Student: The target is a YdhG-like domain-containing protein: MENSIINPLQHYYEKQETATRECLLALKSIVLSVDENIVYKRKYQIPFFCYNELNLGFLWVHRKKIIVGFVEDKRFSSFNVERKKHSITTLEVNPLDDIPVDEIKQAFRQLITKYKH

The starting binder is a nanobody: EVQLVESGGGLVKPGGSLRLSCAASGFTVSDNPMFWFRQAPGKEREFVSAIMFWGGINYADSVKGRFTISRDNAKNSLYLQMNSLRAEDTAVYYCVTEIDEGGELYEYWGQGTLVTVSS

Predicted structure:
């Protein structure tokens, strides 16, 4: 399903300071470039990425920094009886610094590899 | 069955405090994002605060420094401590969650609890 008729992700980007907004848009492009099956959507009121039906990552603005979330969605593993649905690690990006593009891409590729097998 | 039941609303004078509670059943609060939304008479629903399953907390700018969201995993409950209340905080407050089942996102809302801030 695409964004709602009001387009709430556009509003999220528009309310940010210019540097933060541009960094969010750059990060969105970087993550989408990793795999054509990555779906970008509003989920949990923030920008979110899914691989097929599994959670993959998010972008979360906190105190003028952007937290890139790497989400391992454990619902794919049918053998575990663990109570946790997700395992999460994060990377902080300062909108005024260079984006660590290769590090971000590699982290998402590793997650996607787990989902494929 | 997912259920969210809010309580703790009431009439309070400006500058006062209230603590809202939301009892959740049919899902685990710590595994899902939890939200407070509010709707004042004649206005659209408005985001108030969130606590995410990874622990991240967000507040609307209008409530930062005055409201505190928290959860109690043992009681499977969500709370909103509201301090320094203003007339503009008058609204029905809703406990909300979004649950991802099979790739579909389902939104659940409580019935709401009325907060009236008036002298």
């Amino acid at each position: 399903m695409e964004n709602s008729i009001i387009n709430p992700l556009q509003h999220y980007y528009e309310k940010q300071e210019t540097a933060t907004r541009e960094c969010l848009l750059a990060l969105k492009s970087i993550v989408l470039s990793v795999d054509e099956n990555i779906v970008y959507k509003r989920k949990y009121q923030i920008p979110f990425f899914c691989y097929n039906e599994l959670n993959l990552g998010f972008l979360w603005v906190h105190r003028k920094k952007i937290i890139v979330g790497f989400v391992e969605d454990k619902r794919f593993s049918s053998f575990n009886v663990e109570r946790k649905k997700h395992s999460i690690t994060t990377l902080e990006v300062n909108p005024l610094d260079d984006i660590p593009v290769d590090e971000i891409k590699q982290a998402f590729r590793q997650l996607i590899t787990k989902y494929k097998h | 069955e997912v259920q969210l039941v809010e309580s703790g609303g009431g009439l309070v004078k400006p500058g006062g405090s209230l603590r809202l509670s939301c009892a959740a059943s049919g899902f685990t609060v710590s595994d899902n994002p939890m939200f407070w939304f509010r709707q004042a008479p004649g206005k659209e629903r408005e985001f108030v605060s969130a606590i995410m399953f990874w622990g991240g907390i967000n507040y609307a700018d209008s409530v930062k420094g005055r409201f505190t969201i928290s959860r109690d995993n043992a009681k499977n409950s969500l709370y909103l401590q509201m301090n320094s209340l203003r007339a503009e905080d008058t609204a029905v407050y809703y406990c909300v969650t979004e649950i991802d089942e099979g790739g579909e996102l389902y939104e659940y809302w409580g019935q709401g609890t009325l907060v009236t801030v008036s002298s």

With each chain numbered sequentially, rather than by an antibody scheme, how does the nanobody sit?

Tutor: All structures and outcomes here come from computation, not measurement. The binder surrounds target Tyr44 with Pro33 and Phe35 from CDR1, Phe53 from CDR2, and Glu98 and Leu105 from CDR3. Its Trp54 lies against target Ile46, Phe58 and Ile88, and its Asn58 hydrogen-bonds to target Trp60. Binder Asp100 forms salt bridges with target Lys43 and Arg75.

Student: Call the best design so far the template. What happens if we swap its Phe53 to Tyr and Glu98 to Phe?

Tutor: That design is predicted to bind far worse. In the template, Phe53 rests against target Tyr44, His86 and Ile88, while Glu98 hydrogen-bonds to target Gln45 and the Tyr44 backbone. A phenylalanine side chain cannot make those bonds, but no reliable pose emerges, and either swap could be responsible.

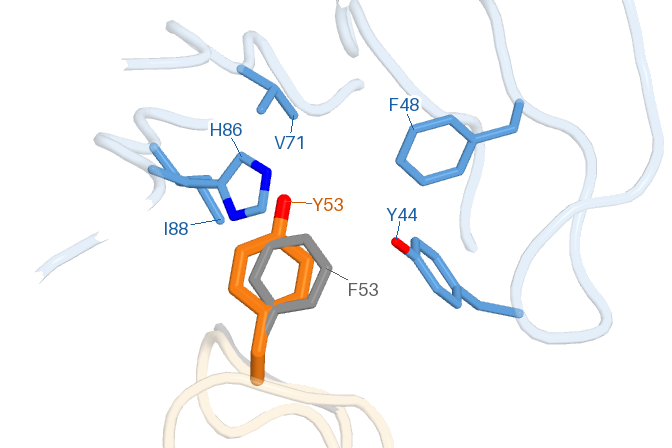
Phe53 to Tyr is overlaid on the earlier pose, with the old side chain gray, the new one orange and target residues, including Tyr44, His86 and Ile88, blue. In every panel, a dashed line is a polar contact in that particular model; the discussion ignores those that don't recur across predictions.

Student: What about Asp31 to Glu with Asn58 to Asp?

Tutor: This pair is expected to enhance affinity, and both swaps enter the template. In CDR1, Asp31 only grazes target Arg83, whereas the longer Glu31 lies against target Lys85, a suitable neighbour for an acid. Asp58 gives up the hydrogen bond to target Trp60 and hardly touches it. Neither swap can be credited alone.

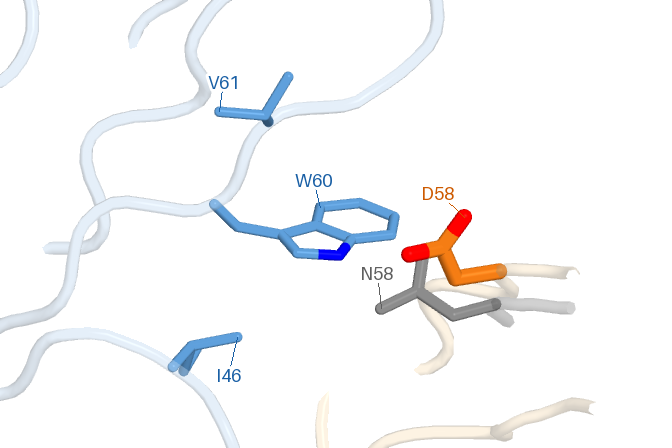
Asn58 to Asp is shown with target Ile46, Trp60 and Val61.

Student: And Leu105 to Phe?

Tutor: It is a poorer predicted binder. Leucine contacts target Lys43 and Tyr44, but the ring keeps only Lys43. Binder Glu98 gains contacts with target Gln45, while binder Phe53 loses target His86, suggesting that the extra bulk shifts the fit.

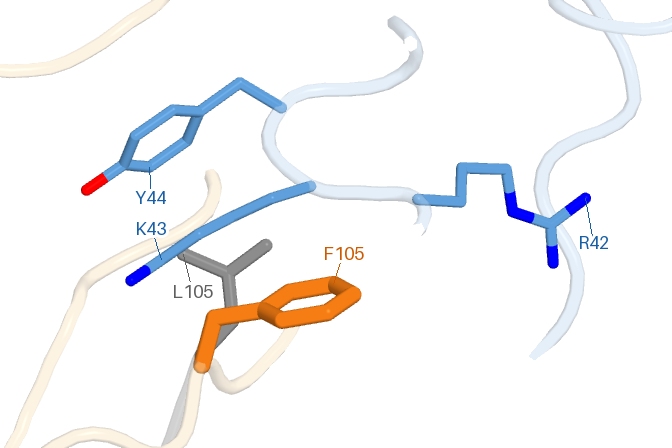
Leu105 to Phe appears beside target Arg42, Lys43 and Tyr44.

Student: How does Met52 to Val with Glu98 to Trp fare?

Tutor: It is predicted to bind much worse, and its placement is uncertain. Met52, in CDR2, only brushes target Tyr44 and Ile46. Replacing Glu98's hydrogen-bonding carboxylate with a bulky ring seems the likelier cause, though the two swaps are not separated.

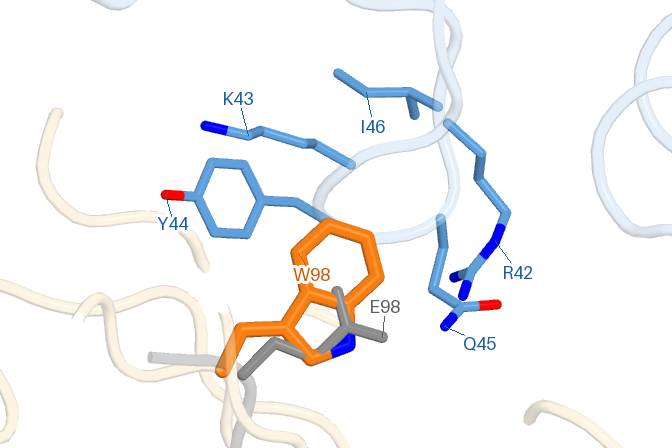
Glu98 to Trp is overlaid on the earlier pose near target Tyr44 and Gln45.

Student: What does Trp54 to Lys do?

Tutor: It is expected to reduce affinity sharply. The template's tryptophan spreads across target Ile46, Phe58, Trp60 and Ile88. The new design has no dependable pose, but a narrow, charged side chain probably covers this hydrophobic patch poorly.

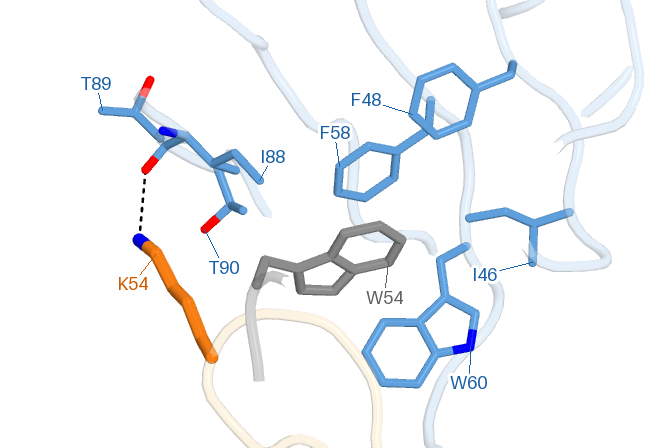
Trp54 to Lys is shown among target Ile46, Phe58, Trp60 and Ile88.

Student: And Asp58 to Thr?

Tutor: The design is predicted to bind worse. Threonine hydrogen-bonds to target Trp60, which aspartate scarcely reaches, so the contacts do not explain the result. An added bond need not be a net gain.

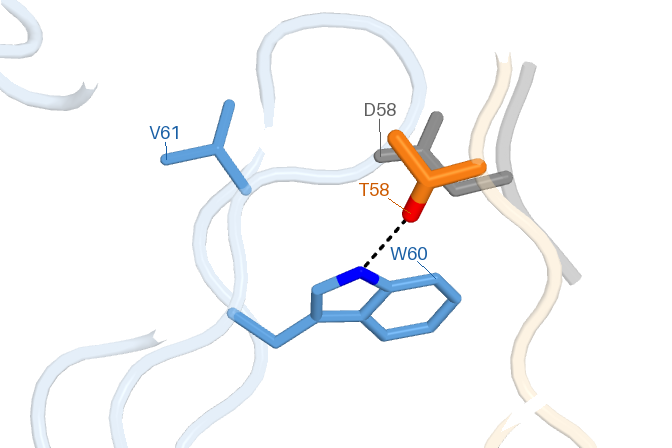
Asp58 to Thr appears with target Trp60 and Val61.

Student: Suppose we combine Trp54 to Glu and Ile57 to Ser?

Tutor: That gives a far poorer predicted binder, with no trustworthy pose. Ile57, also in CDR2, only skims target Trp60 and His62. Offering the hydrophobic patch a charge in place of Trp54's ring plausibly hurts, as with lysine, although serine may contribute.

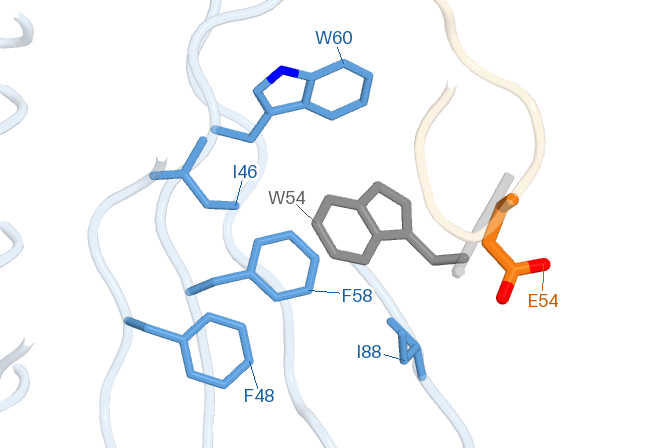
Trp54 to Glu is shown with target Ile46, Phe58, Trp60 and Ile88.

Student: What about Leu105 to Asn?

Tutor: Predicted binding is about the same, so the template keeps leucine. Asparagine is polar but similar in size, and it still contacts target Lys43 and Tyr44. Together with the phenylalanine design, this suggests that fit matters more here than hydrophobicity.

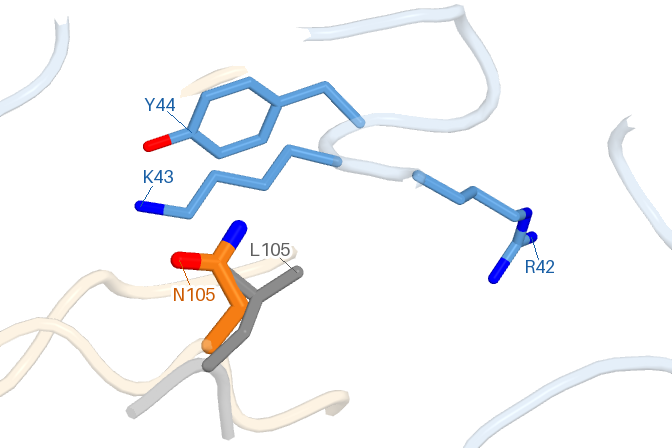
Leu105 to Asn appears beside target Arg42, Lys43 and Tyr44.

Student: How does Asp58 to Val do?

Tutor: It is expected to reduce affinity. Valine settles against target Trp60, but binder Phe35 loses target Tyr44, and binder Glu98 loses its bond to that residue's backbone. Valine and threonine are both neutral and branch near the backbone, and either trait might suit this position poorly.

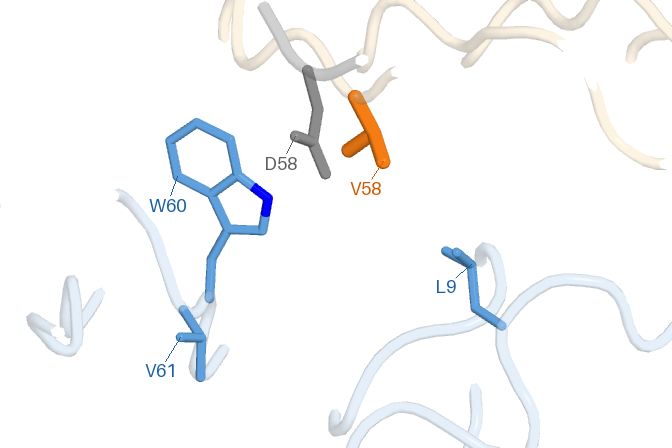
Asp58 to Val is shown with target Leu9, Trp60 and Val61.

Student: And Phe53 to Leu together with Asp58 to Leu?

Tutor: This design is predicted to bind far worse and cannot be placed with confidence. Leucine may not fill the ring's space against target Tyr44, His86 and Ile88. Other replacements of Asp58 already fare worse alone, so the cost may be shared.

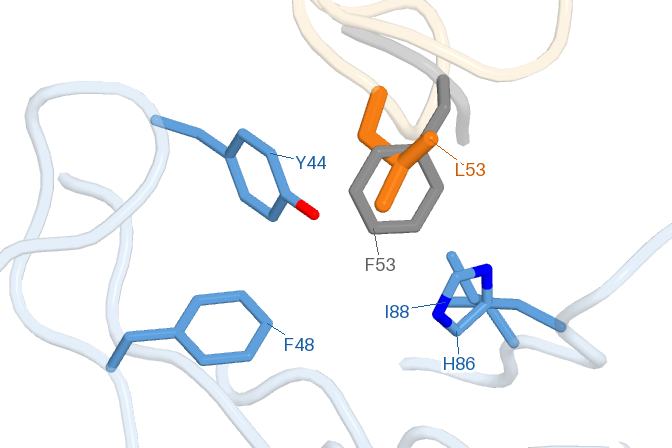
Phe53 to Leu appears among target Tyr44, Phe48, His86 and Ile88.

Student: What happens with Pro33 to Asp?

Tutor: Expected affinity drops steeply. Proline sits against target Tyr44, and a carboxylate there might lose its surrounding water without finding a positive partner. With no reliable pose, that remains an inference.

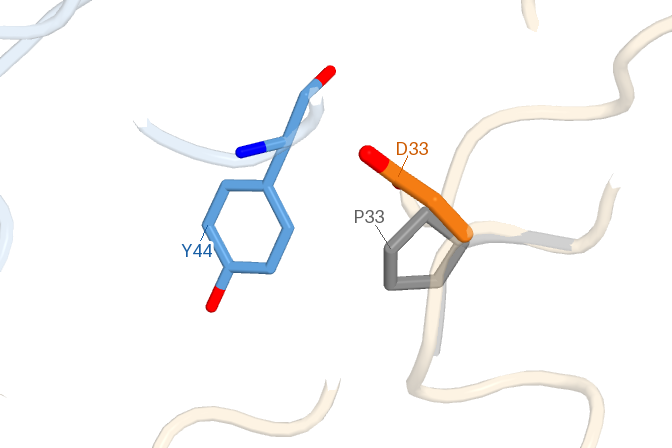
Pro33 to Asp is shown beside target Tyr44.

Student: And Pro33 to Thr?

Tutor: This is a better predicted binder and becomes the template. Threonine keeps the contact with target Tyr44, and binder Asp100 gains a hydrogen bond to target Asn55. A small, uncharged residue without proline's rigidity may let the loops settle more favorably.

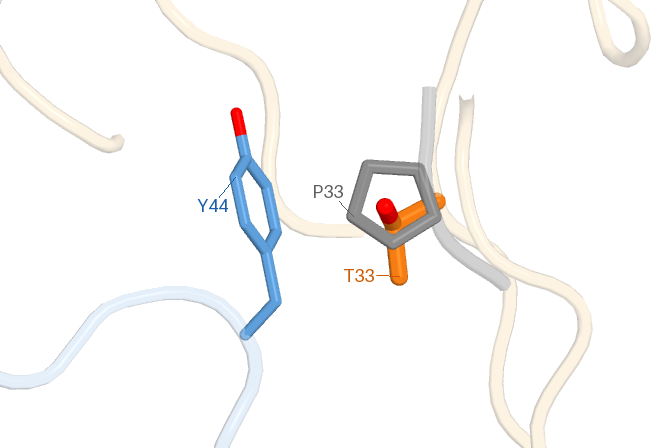
Pro33 to Thr is shown beside target Tyr44.

Student: What about Trp54 to Tyr with Glu98 to Ile?

Tutor: The pair is expected to reduce affinity greatly, and no clear pose results. Tyrosine offers the hydrophobic patch a smaller ring, and isoleucine cannot reproduce Glu98's hydrogen bond to the backbone of target Tyr44. Either loss could matter.

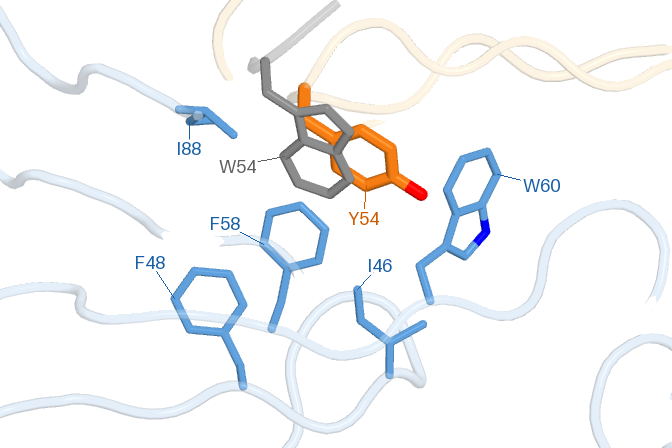
Trp54 to Tyr appears with target Ile46, Phe58, Trp60 and Ile88.

Student: How does Phe35 to Ala fare?

Tutor: It is predicted to bind much worse. Phenylalanine presses against target Tyr44 and Gln45, whereas alanine makes no lasting contact. Binder Glu98 also loses both its packing and its hydrogen bond with Tyr44, so the ring probably supports that arrangement. New contacts, from binder Asn32 to target Lys85 and binder Trp54 to target Tyr44, apparently cannot compensate.

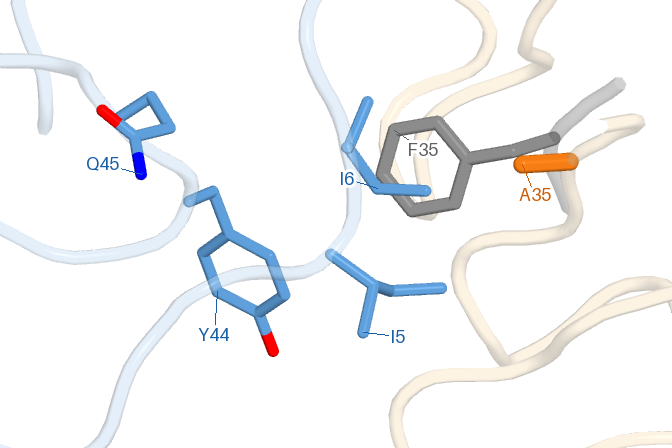
Phe35 to Ala is shown with target Ile5, Ile6, Tyr44 and Gln45.

Student: And Trp54 to Tyr with Leu105 to Val?

Tutor: It is a far poorer predicted binder, without a convincing pose. Both designs containing Tyr54 fare badly, hinting that the patch needs tryptophan's breadth. Still, that swap never appears alone, and the shorter valine could lose leucine's contacts with target Lys43 and Tyr44.

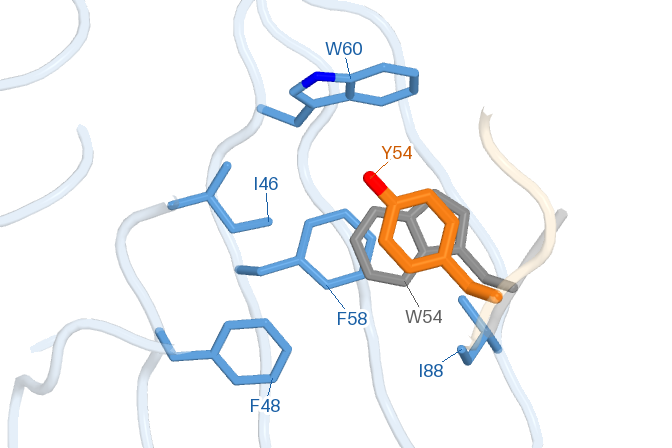
Trp54 to Tyr is shown among target Ile46, Phe48, Phe58, Trp60 and Ile88.

Student: What does Gly103 to Arg do?

Tutor: It is expected to enhance affinity and joins the template. This CDR3 glycine only grazes target Lys41, Lys43, Glu53 and Arg75. Arginine reaches the one acid among them, Glu53, packing against it and forming a salt bridge that plausibly explains the gain. Binder Glu31 also gains a salt bridge to target Lys85, and binder Asp100 a backbone hydrogen bond to target Arg75.

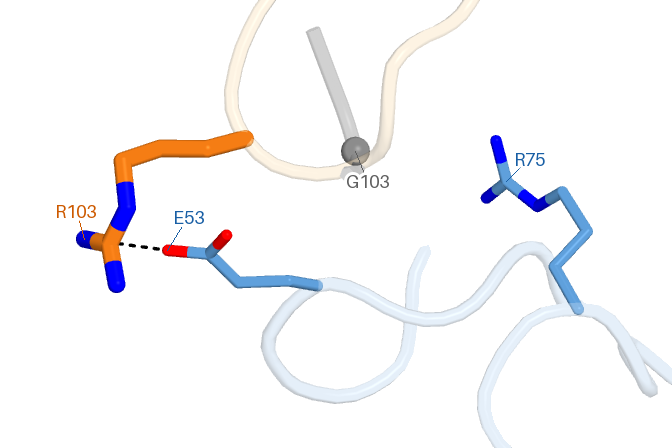
Gly103 to Arg appears with target Glu53 and Arg75.

Student: Which design is best overall?

Tutor: The one carrying Asp31 to Glu, Pro33 to Thr, Asn58 to Asp and Gly103 to Arg. It is predicted to bind far better than the start, with a confidently modelled interface: EVQLVESGGGLVKPGGSLRLSCAASGFTVSENTMFWFRQAPGKEREFVSAIMFWGGIDYADSVKGRFTISRDNAKNSLYLQMNSLRAEDTAVYYCVTEIDEGRELYEYWGQGTLVTVSS

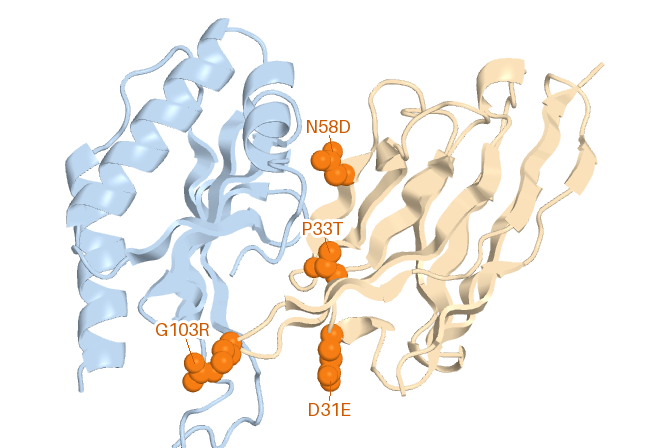
The final complex shows the target in pale blue and the binder in pale orange, with side chains that differ from the start as orange spheres.

Student: So what does this target want from a binder?

Tutor: The predictions favor an aromatic core, with binder Phe35 and Phe53 against target Tyr44, and the broad Trp54 over target Ile46, Phe48, Phe58, Trp60 and Ile88. They favor a small, neutral threonine at binder position 33, and keeping Glu98 to hydrogen-bond with target Gln45 and the Tyr44 backbone, though Phe53 and Glu98 change only in paired swaps.

Around that core, they favor matched charges: binder Glu31 with target Lys85, binder Asp100 with target Lys43 and Arg75, and binder Arg103 with target Glu53. On the binder, position 58 does better with aspartate than with threonine or valine, and position 105 accepts leucine or asparagine. The predictions argue against a charge at 54, aspartate at 33, phenylalanine at 105, and removing the ring at 35.